User: How does this starting nanobody sit on its target, a bacterial MarR family transcriptional regulator?

Target: MYPSQVRVRRIYAEPDGGFRVLVDRLWPRGVSKARADLDEWFKEGAPSTELREWFGHQPERWQGFVERYTQELEDNDAVADFAAACASRPDTVLLYGTRNEQENEAVVLRDYLLGRNFT

Starting nanobody: ELQLVESGGGLVQAGGSLTVSCAASGFTLSNYGMHWSRQAPGKERELVATIIPSGKTAYADTVKGRFTISRDNAKNTLYLQMNSLKPEDTAMYYCARWSDVDNDGTYWGQGTQVTVSG

In silico complex, binder last:
């Protein structure tokens, strides 16, 4: 059997299984390691500190963030190894901290792996 | 409609080489993460190799250095070149594209059998 999917979920939501991966350079405030129940912390694939600070979760910068983070992923040698790790599991959950469920780094990473244009 | 068709499998002697192919239709192969997996009788399916849209690749430790995943975008075809084959490489080989979260269909073919003797 080989269903393999990639979904996103806020790290503050109750864990619901899957291969749980945090894609952030910083640990989320108010979450213990035990509560997060991570399988992996993929710091190497998170947006650069520079890009994260520039974006600052400002909606008007979202398109620029998507373009720049996608370029960072294109140039990042660790992403292929990460994709392989995810593909070996049936269910991968990319975790993010922000309250904005549509405009965050986990959404961009998922869409990159799935080959989607950003909409 | 989306299709993935594997071909090129066969019987080969240990130490030999073989290339298997996966022709894709209904989508542009280079826009997606693509994978080769294999399943031997009585064993779980295991990942063999991955290529992501950038063209970067990753391999299972068991095949690293011996297998090469590649693609020909003009032919919309994925390849797996297998060198220095061992009897333990005997398996059904499947190419696959990740399923969309909103589309539970996994797009993979019927597989192509590789049998390594000797």
């Amino acid at each position: 059997m080989y269903p393999s999917q990639v979904r996103v979920r806020r790290i503050y939501a109750e864990p619901d299984g899957g291969f749980r991966v945090l894609v952030d350079r910083l640990w989320p405030r108010g979450v213990s390691k035990a509560r997060a129940d991570l399988d992996e912390w993929f710091k190497e694939g998170a947006p650069s500190t520079e890009l994260r600070e520039w974006f600052g979760h400002q909606p008007e910068r979202w398109q620029g963030f998507v373009e720049r983070y996608t370029q960072e992923l294109e140039d990042n040698d660790a992403v292929a190894d990460f994709a392989a790790a995810c593909a070996s599991r049936p269910d991968t959950v990319l975790l993010y901290g922000t309250r904005n469920e549509q405009e965050n780094e986990a959404v961009v990473l998922r869409d990159y792996l799935l080959g989607r244009n950003f909409t | 409609e989306l299709q993935l068709v594997e071909s090129g499998g066969g019987l080969v002697q240990a130490g030999g080489s073989l290339t298997v192919s996966c022709a894709a239709s209904g989508f542009t192969l280079s826009n997606y993460g693509m994978h080769w997996s294999r399943q031997a009788p009585g064993k779980e399916r295991e990942l063999v190799a991955t290529i992501i849209p950038s063209g970067k690749t990753a391999y299972a430790d068991t095949v690293k250095g011996r297998f090469t995943i590649s693609r020909d975008n003009a032919k919309n075809t994925l390849y797996l070149q297998m060198n220095s084959l061992k009897p333990e490489d005997t398996a059904m080989y499947y190419c696959a594209r990740w399923s969309d979260v909103d589309n539970d269909g996994t797009y993979w073919g019927q597989g192509t059998q590789v049998t390594v003797s000797g």

Expert: All structures here are computed models, and the binding outcomes are predicted from them, not measured. Numbering runs sequentially along each chain.

The binder's CDR3 sets Trp98 against a hydrophobic patch, while its Asp100 pairs with target Arg116. CDR1 meets target Ala87, Leu113 and Leu114. CDR2 follows the target from Glu74 to Ala84, with binder Lys56 forming a salt bridge to Asp77. Framework residues Arg45 and Leu47 also make contact.

User: What happens with Pro53 to Phe and Ser99 to Tyr?

Expert: Binder Pro53 grazes target Tyr112, and binder Ser99 hydrogen-bonds to the backbone of target Ser4. Predicted binding is weaker than for the parent, meaning the best design so far. The variant has no reliable pose, so neither change can be singled out.

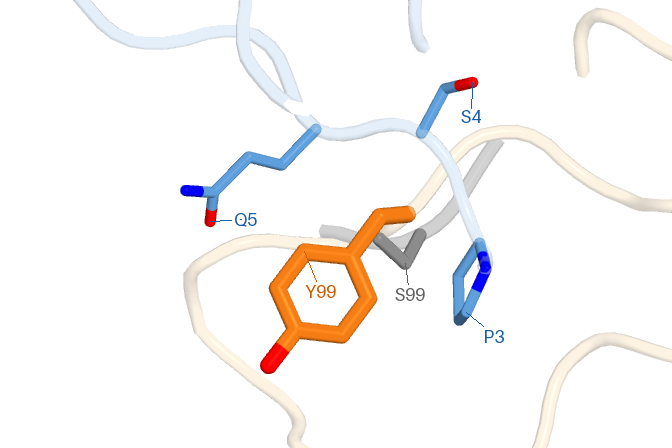
Ser99 to Tyr, with the old side chain gray, the new one orange, and target Pro3, Ser4 and Gln5 blue. Each close-up shows one of several predicted models, with close polar atoms joined by dashes; the text counts only contacts that most of the models share.

User: And Asn31 to Met with Asp100 to Trp?

Expert: Asn31 in CDR1 brushes target Leu114 and Gly115, while Asp100 makes the salt bridge to target Arg116. This round brings a large predicted loss. The pose is uncertain, though losing the charge pair may contribute.

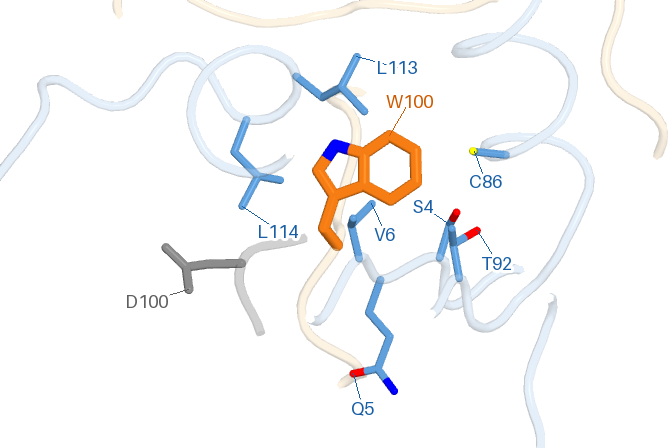
Asp100 to Trp, overlaid on the parent's pose, near target Val6, Cys86 and Leu114.

User: What about Thr50 to Tyr and Ile52 to Tyr?

Expert: In CDR2, Thr50 rests on target Ala83 and Ala84, and Ile52 on target Val79 and Ala80. Together the changes are predicted to diminish binding greatly. No dependable pose emerges, but two aromatic rings may be too bulky against this helix.

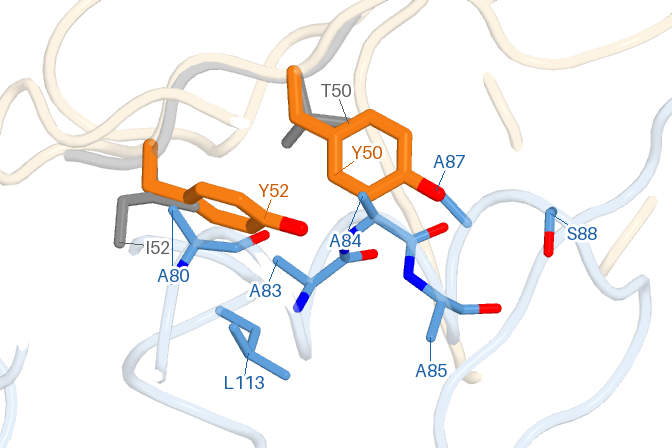
Thr50 to Tyr and Ile52 to Tyr, overlaid on the parent's pose, beside target Ala80, Ala83 and Ala84.

User: How does Gly33 to Asp fare?

Expert: Gly33 in CDR1 shares a backbone hydrogen bond with target Leu113. Predicted binding is much weaker. The model cannot place the variant confidently; a plausible cause is the cost of stripping water from a carboxylate beside a leucine.

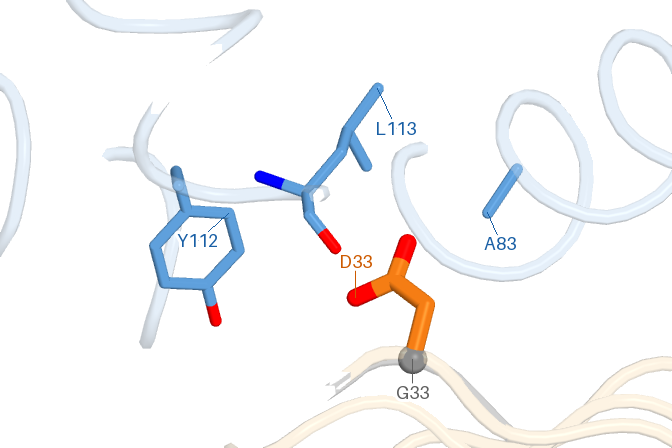
Gly33 to Asp, laid onto the parent's pose, near target Ala83, Tyr112 and Leu113.

User: And Tyr32 to Phe with His35 to Ala?

Expert: These CDR1 residues lie against target Leu114 and Ala87, respectively. The result is a large predicted loss, with no trustworthy pose. Removing the hydroxyl, the imidazole ring or both could be responsible.

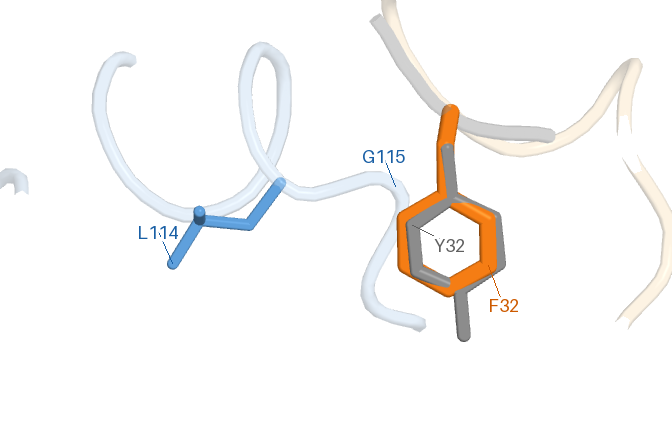
Tyr32 to Phe, laid onto the parent's pose, beside target Leu114 and Gly115.

User: What does Trp98 to Asp do?

Expert: Trp98 contacts target Val6, Ala83, Cys86, Ala87, Leu113 and Leu114. The change is predicted to diminish binding, so the starting design remains the parent. The pose is unresolved, but a small charged group is probably a poor substitute for a broad ring on this nonpolar patch.

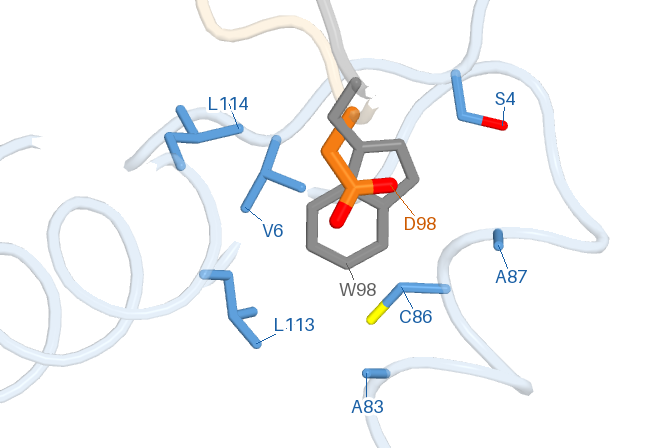
Trp98 to Asp among target Val6, Ala83, Cys86, Ala87, Leu113 and Leu114.

User: What about Ser99 to Gly and Thr106 to Met?

Expert: In CDR3, Ser99 bonds to the backbone of target Ser4, and Thr106 skims target Tyr2, Pro3 and Ser4. Predicted binding is much stronger, and this variant becomes the parent.

Met106 settles against target Ser4 and Ala87, while Gly99 gives up the serine's hydrogen bonds and only grazes target Leu114. Binder Tyr32, Leu47 and Trp98 gain contact with target Gly115, Ala87 and Ser4, respectively, though binder Thr50 leaves Ala83. Methionine's longer nonpolar chain may fill space while glycine lets the loop adjust, but their contributions cannot be separated.

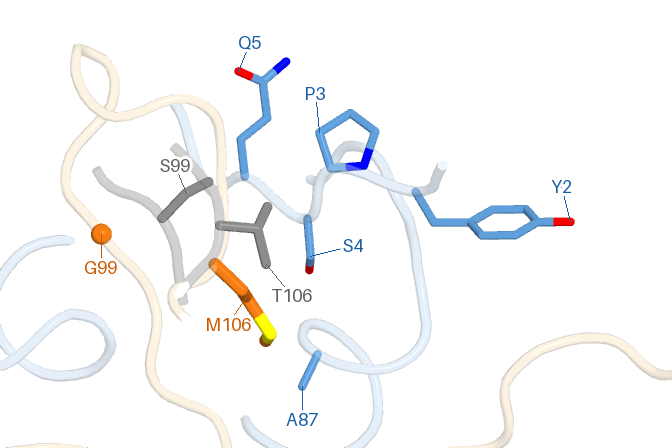
Ser99 to Gly and Thr106 to Met near target Tyr2, Ser4 and Ala87.

User: And Pro53 to Trp?

Expert: In the new parent, Pro53 of CDR2 nestles against target Tyr112 and Phe118. A large predicted loss follows. Tryptophan keeps those partners and reaches target Thr70 and Glu74, but binder Tyr32 loses target Leu114 and binder Lys56 loses target Asp75. Its bulk may unseat the surrounding loops.

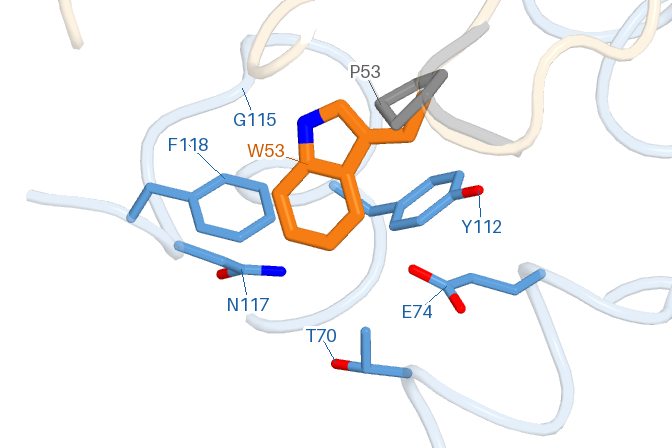
Pro53 to Trp with target Thr70, Glu74, Tyr112 and Phe118.

User: How does Ser54 to Asn fare?

Expert: Ser54 in CDR2 sits against target Glu74 and hydrogen-bonds to it through its own backbone. Predicted binding is weaker. Asparagine bonds to that glutamate's backbone, but binder Lys56 loses its packing against target Asp75, Asn76 and Asp77, which may outweigh the new bond.

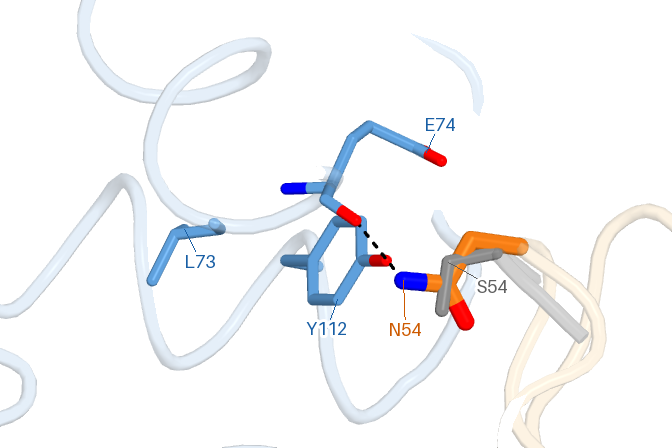
Ser54 to Asn beside target Leu73, Glu74 and Tyr112.

User: What about Val101 to Thr?

Expert: Val101 in CDR3 has only slight contact with target Arg116. Predicted binding is about the same, and the parent stays. Threonine brushes target Leu114 and Arg116, binder Asp100 gains a backbone hydrogen bond to Arg116, and binder Asp102 forms salt bridges with target Arg110 and Arg116. These added contacts do not explain the flat result.

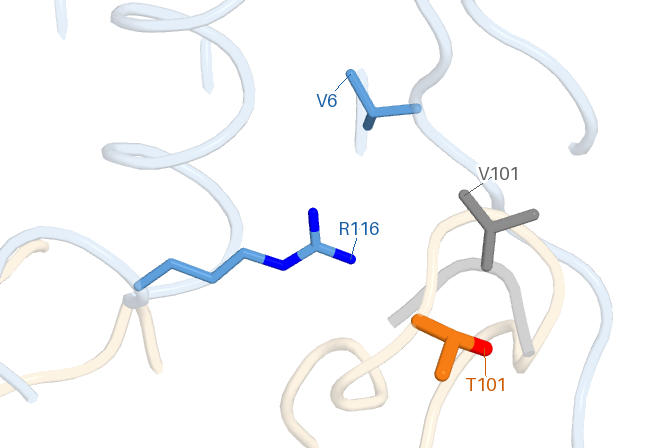
Val101 to Thr near target Val6 and Arg116.

User: And Ser54 to Tyr?

Expert: The serine again starts against target Glu74. This change is predicted to diminish binding sharply. The ring touches target Thr70, Glu74 and Tyr112, but binder Asn31 loses packing with target Phe118, and binder Tyr32 with Leu114 and Gly115. Accommodating it may pull CDR1 away.

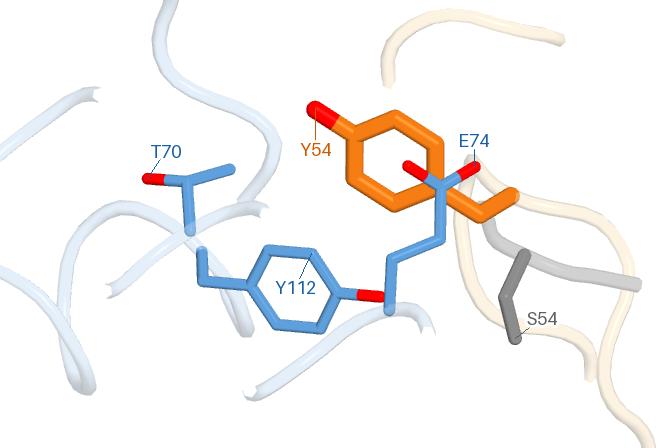
Ser54 to Tyr with target Thr70, Glu74 and Tyr112.

User: What does Ser54 to His do?

Expert: Replacing the same neighbor of target Glu74 gives a large predicted loss. Histidine still touches the glutamate but lacks the backbone hydrogen bond. A ring may fit poorly here, though the contacts hardly explain the size of the loss.

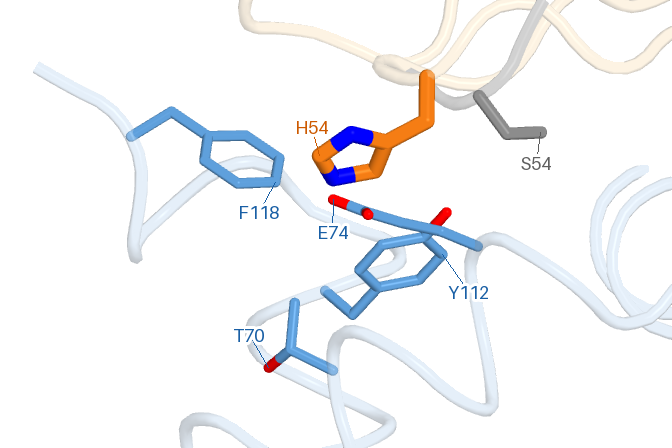
Ser54 to His near target Thr70, Glu74, Tyr112 and Phe118.

User: How about Asn31 to Asp with Pro53 to Arg?

Expert: Asn31 leans on target Phe118 and bonds to its backbone, while Pro53 meets target Tyr112 and Phe118. Predicted binding is essentially unchanged, and neither change is kept. Asp31 makes a salt bridge and a backbone hydrogen bond with target Arg116, and Arg53 retains Tyr112. The new charge pair may offset the lost Phe118 contacts.

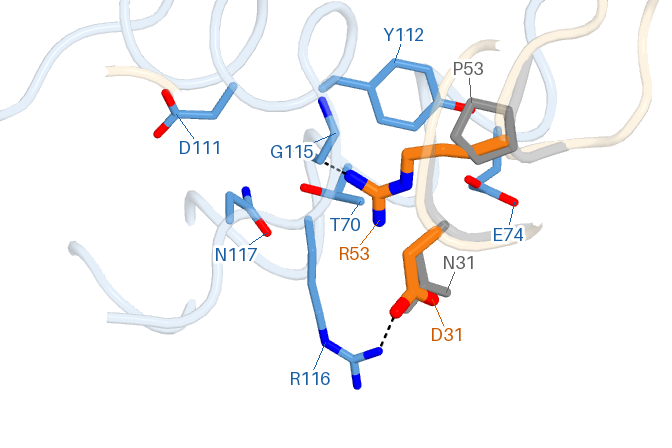
Asn31 to Asp and Pro53 to Arg near target Glu74, Tyr112 and Arg116.

User: And Ser54 to Arg?

Expert: The parent's serine has its backbone bond to target Glu74. With arginine, predicted binding is far weaker. A salt bridge forms to target Asp75, but that backbone bond disappears and binder Leu47 loses target Ala87. Complementary charge apparently cannot compensate for a poorer fit.

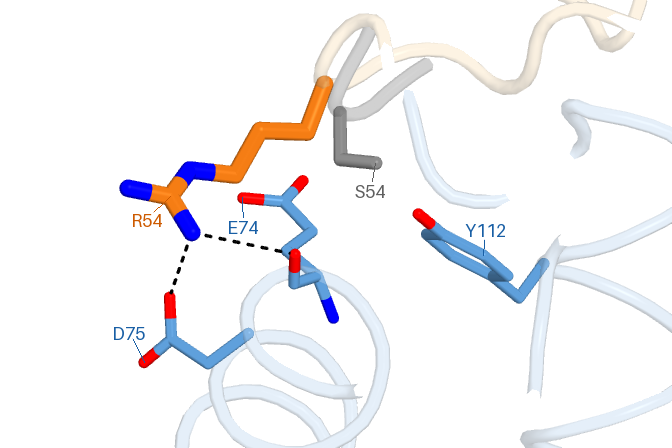
Ser54 to Arg beside target Glu74, Asp75 and Tyr112.

User: What about Thr50 to Tyr alone?

Expert: Thr50 now rests on target Ala84. This round yields a predicted loss. Tyrosine spreads over target Ala83, Ala84 and Ala87, but binder His35 loses Ala87, binder Leu47 loses Ser88, and binder Trp98 loses a hydrogen bond to Ser4. The ring probably crowds its neighbors.

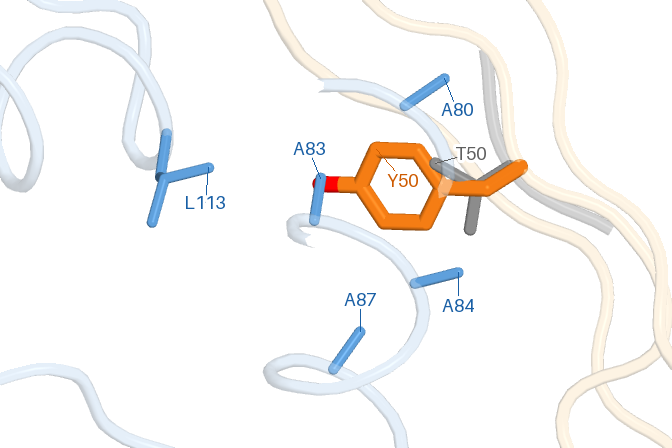
Thr50 to Tyr facing target Ala83, Ala84 and Ala87.

User: How does Gly33 to Val fare?

Expert: In this parent, Gly33 only skims target Leu113. The change is predicted to boost binding and is carried forward. Valine presses against that leucine, and binder Ser54 gains a hydrogen bond to the backbone of target Glu74, although binder Leu47 and Thr50 lose target Ser88 and Ala84, respectively. Given aspartate's earlier result, the site seems to welcome a compact side chain if it is nonpolar.

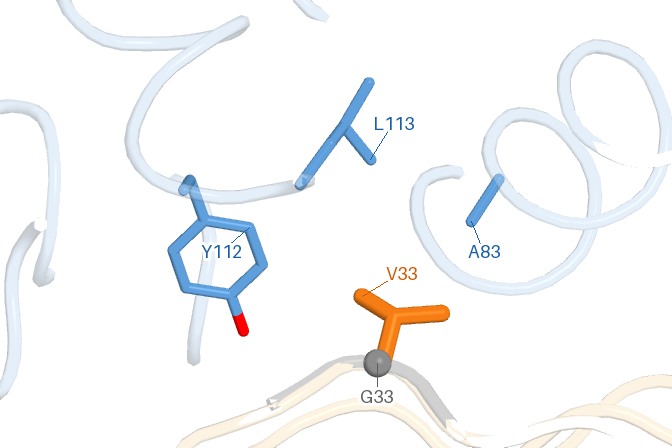
Gly33 to Val near target Ala83, Tyr112 and Leu113.

User: And Gly105 to His?

Expert: Gly105 in CDR3 lightly contacts target Met1 through Ser4. Predicted binding holds roughly level, so the parent stays. Histidine lies against target Met1 and shares a backbone hydrogen bond with Ser4, while binder Asn31 loses its bond to target Phe118. These effects may cancel.

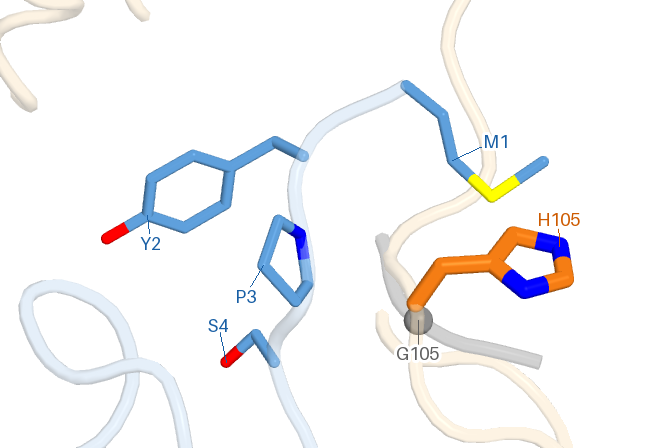
Gly105 to His beside target Met1, Tyr2, Pro3 and Ser4.

User: Which design ranks best overall?

Expert: The one carrying Gly33 to Val, Ser99 to Gly and Thr106 to Met, a large predicted gain over the start, with a confidently modeled interface.

Its sequence: ELQLVESGGGLVQAGGSLTVSCAASGFTLSNYVMHWSRQAPGKERELVATIIPSGKTAYADTVKGRFTISRDNAKNTLYLQMNSLKPEDTAMYYCARWGDVDNDGMYWGQGTQVTVSG

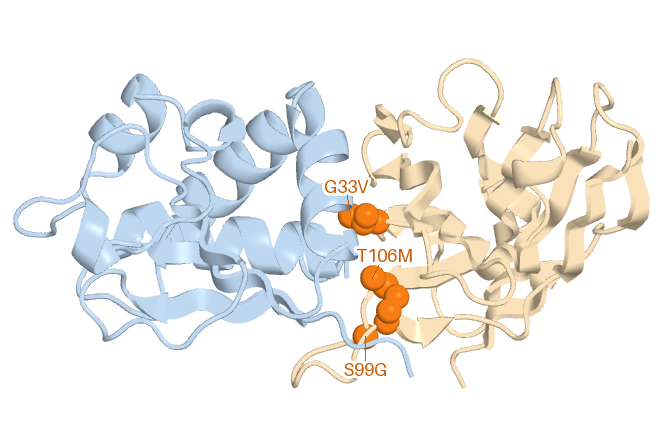
The whole final complex, with the target pale blue, the binder pale orange and side chains that differ from the start as orange spheres.

User: What does this target want from a binder?

Expert: The predictions favor a nonpolar center: a broad aromatic at binder position 98, a compact hydrophobic residue at 33 against target Leu113, and methionine at 106 together with glycine at 99. Around it, binder Asn31, Tyr32 and Pro53 hold the target's C-terminal stretch, binder His35, Leu47 and Ile52 line the alanine-rich helix, and binder Lys56 supplies a positive charge for target Asp77. At binder position 54, small serine outranks every replacement tried.

They disfavor aspartate at binder positions 33 and 98, tyrosine at 50, tryptophan at 53 and larger residues at 54. Extra bulk in CDR2 often adds local contacts while costing others, so the predictions favor side chains that fill gaps without displacing their neighbors.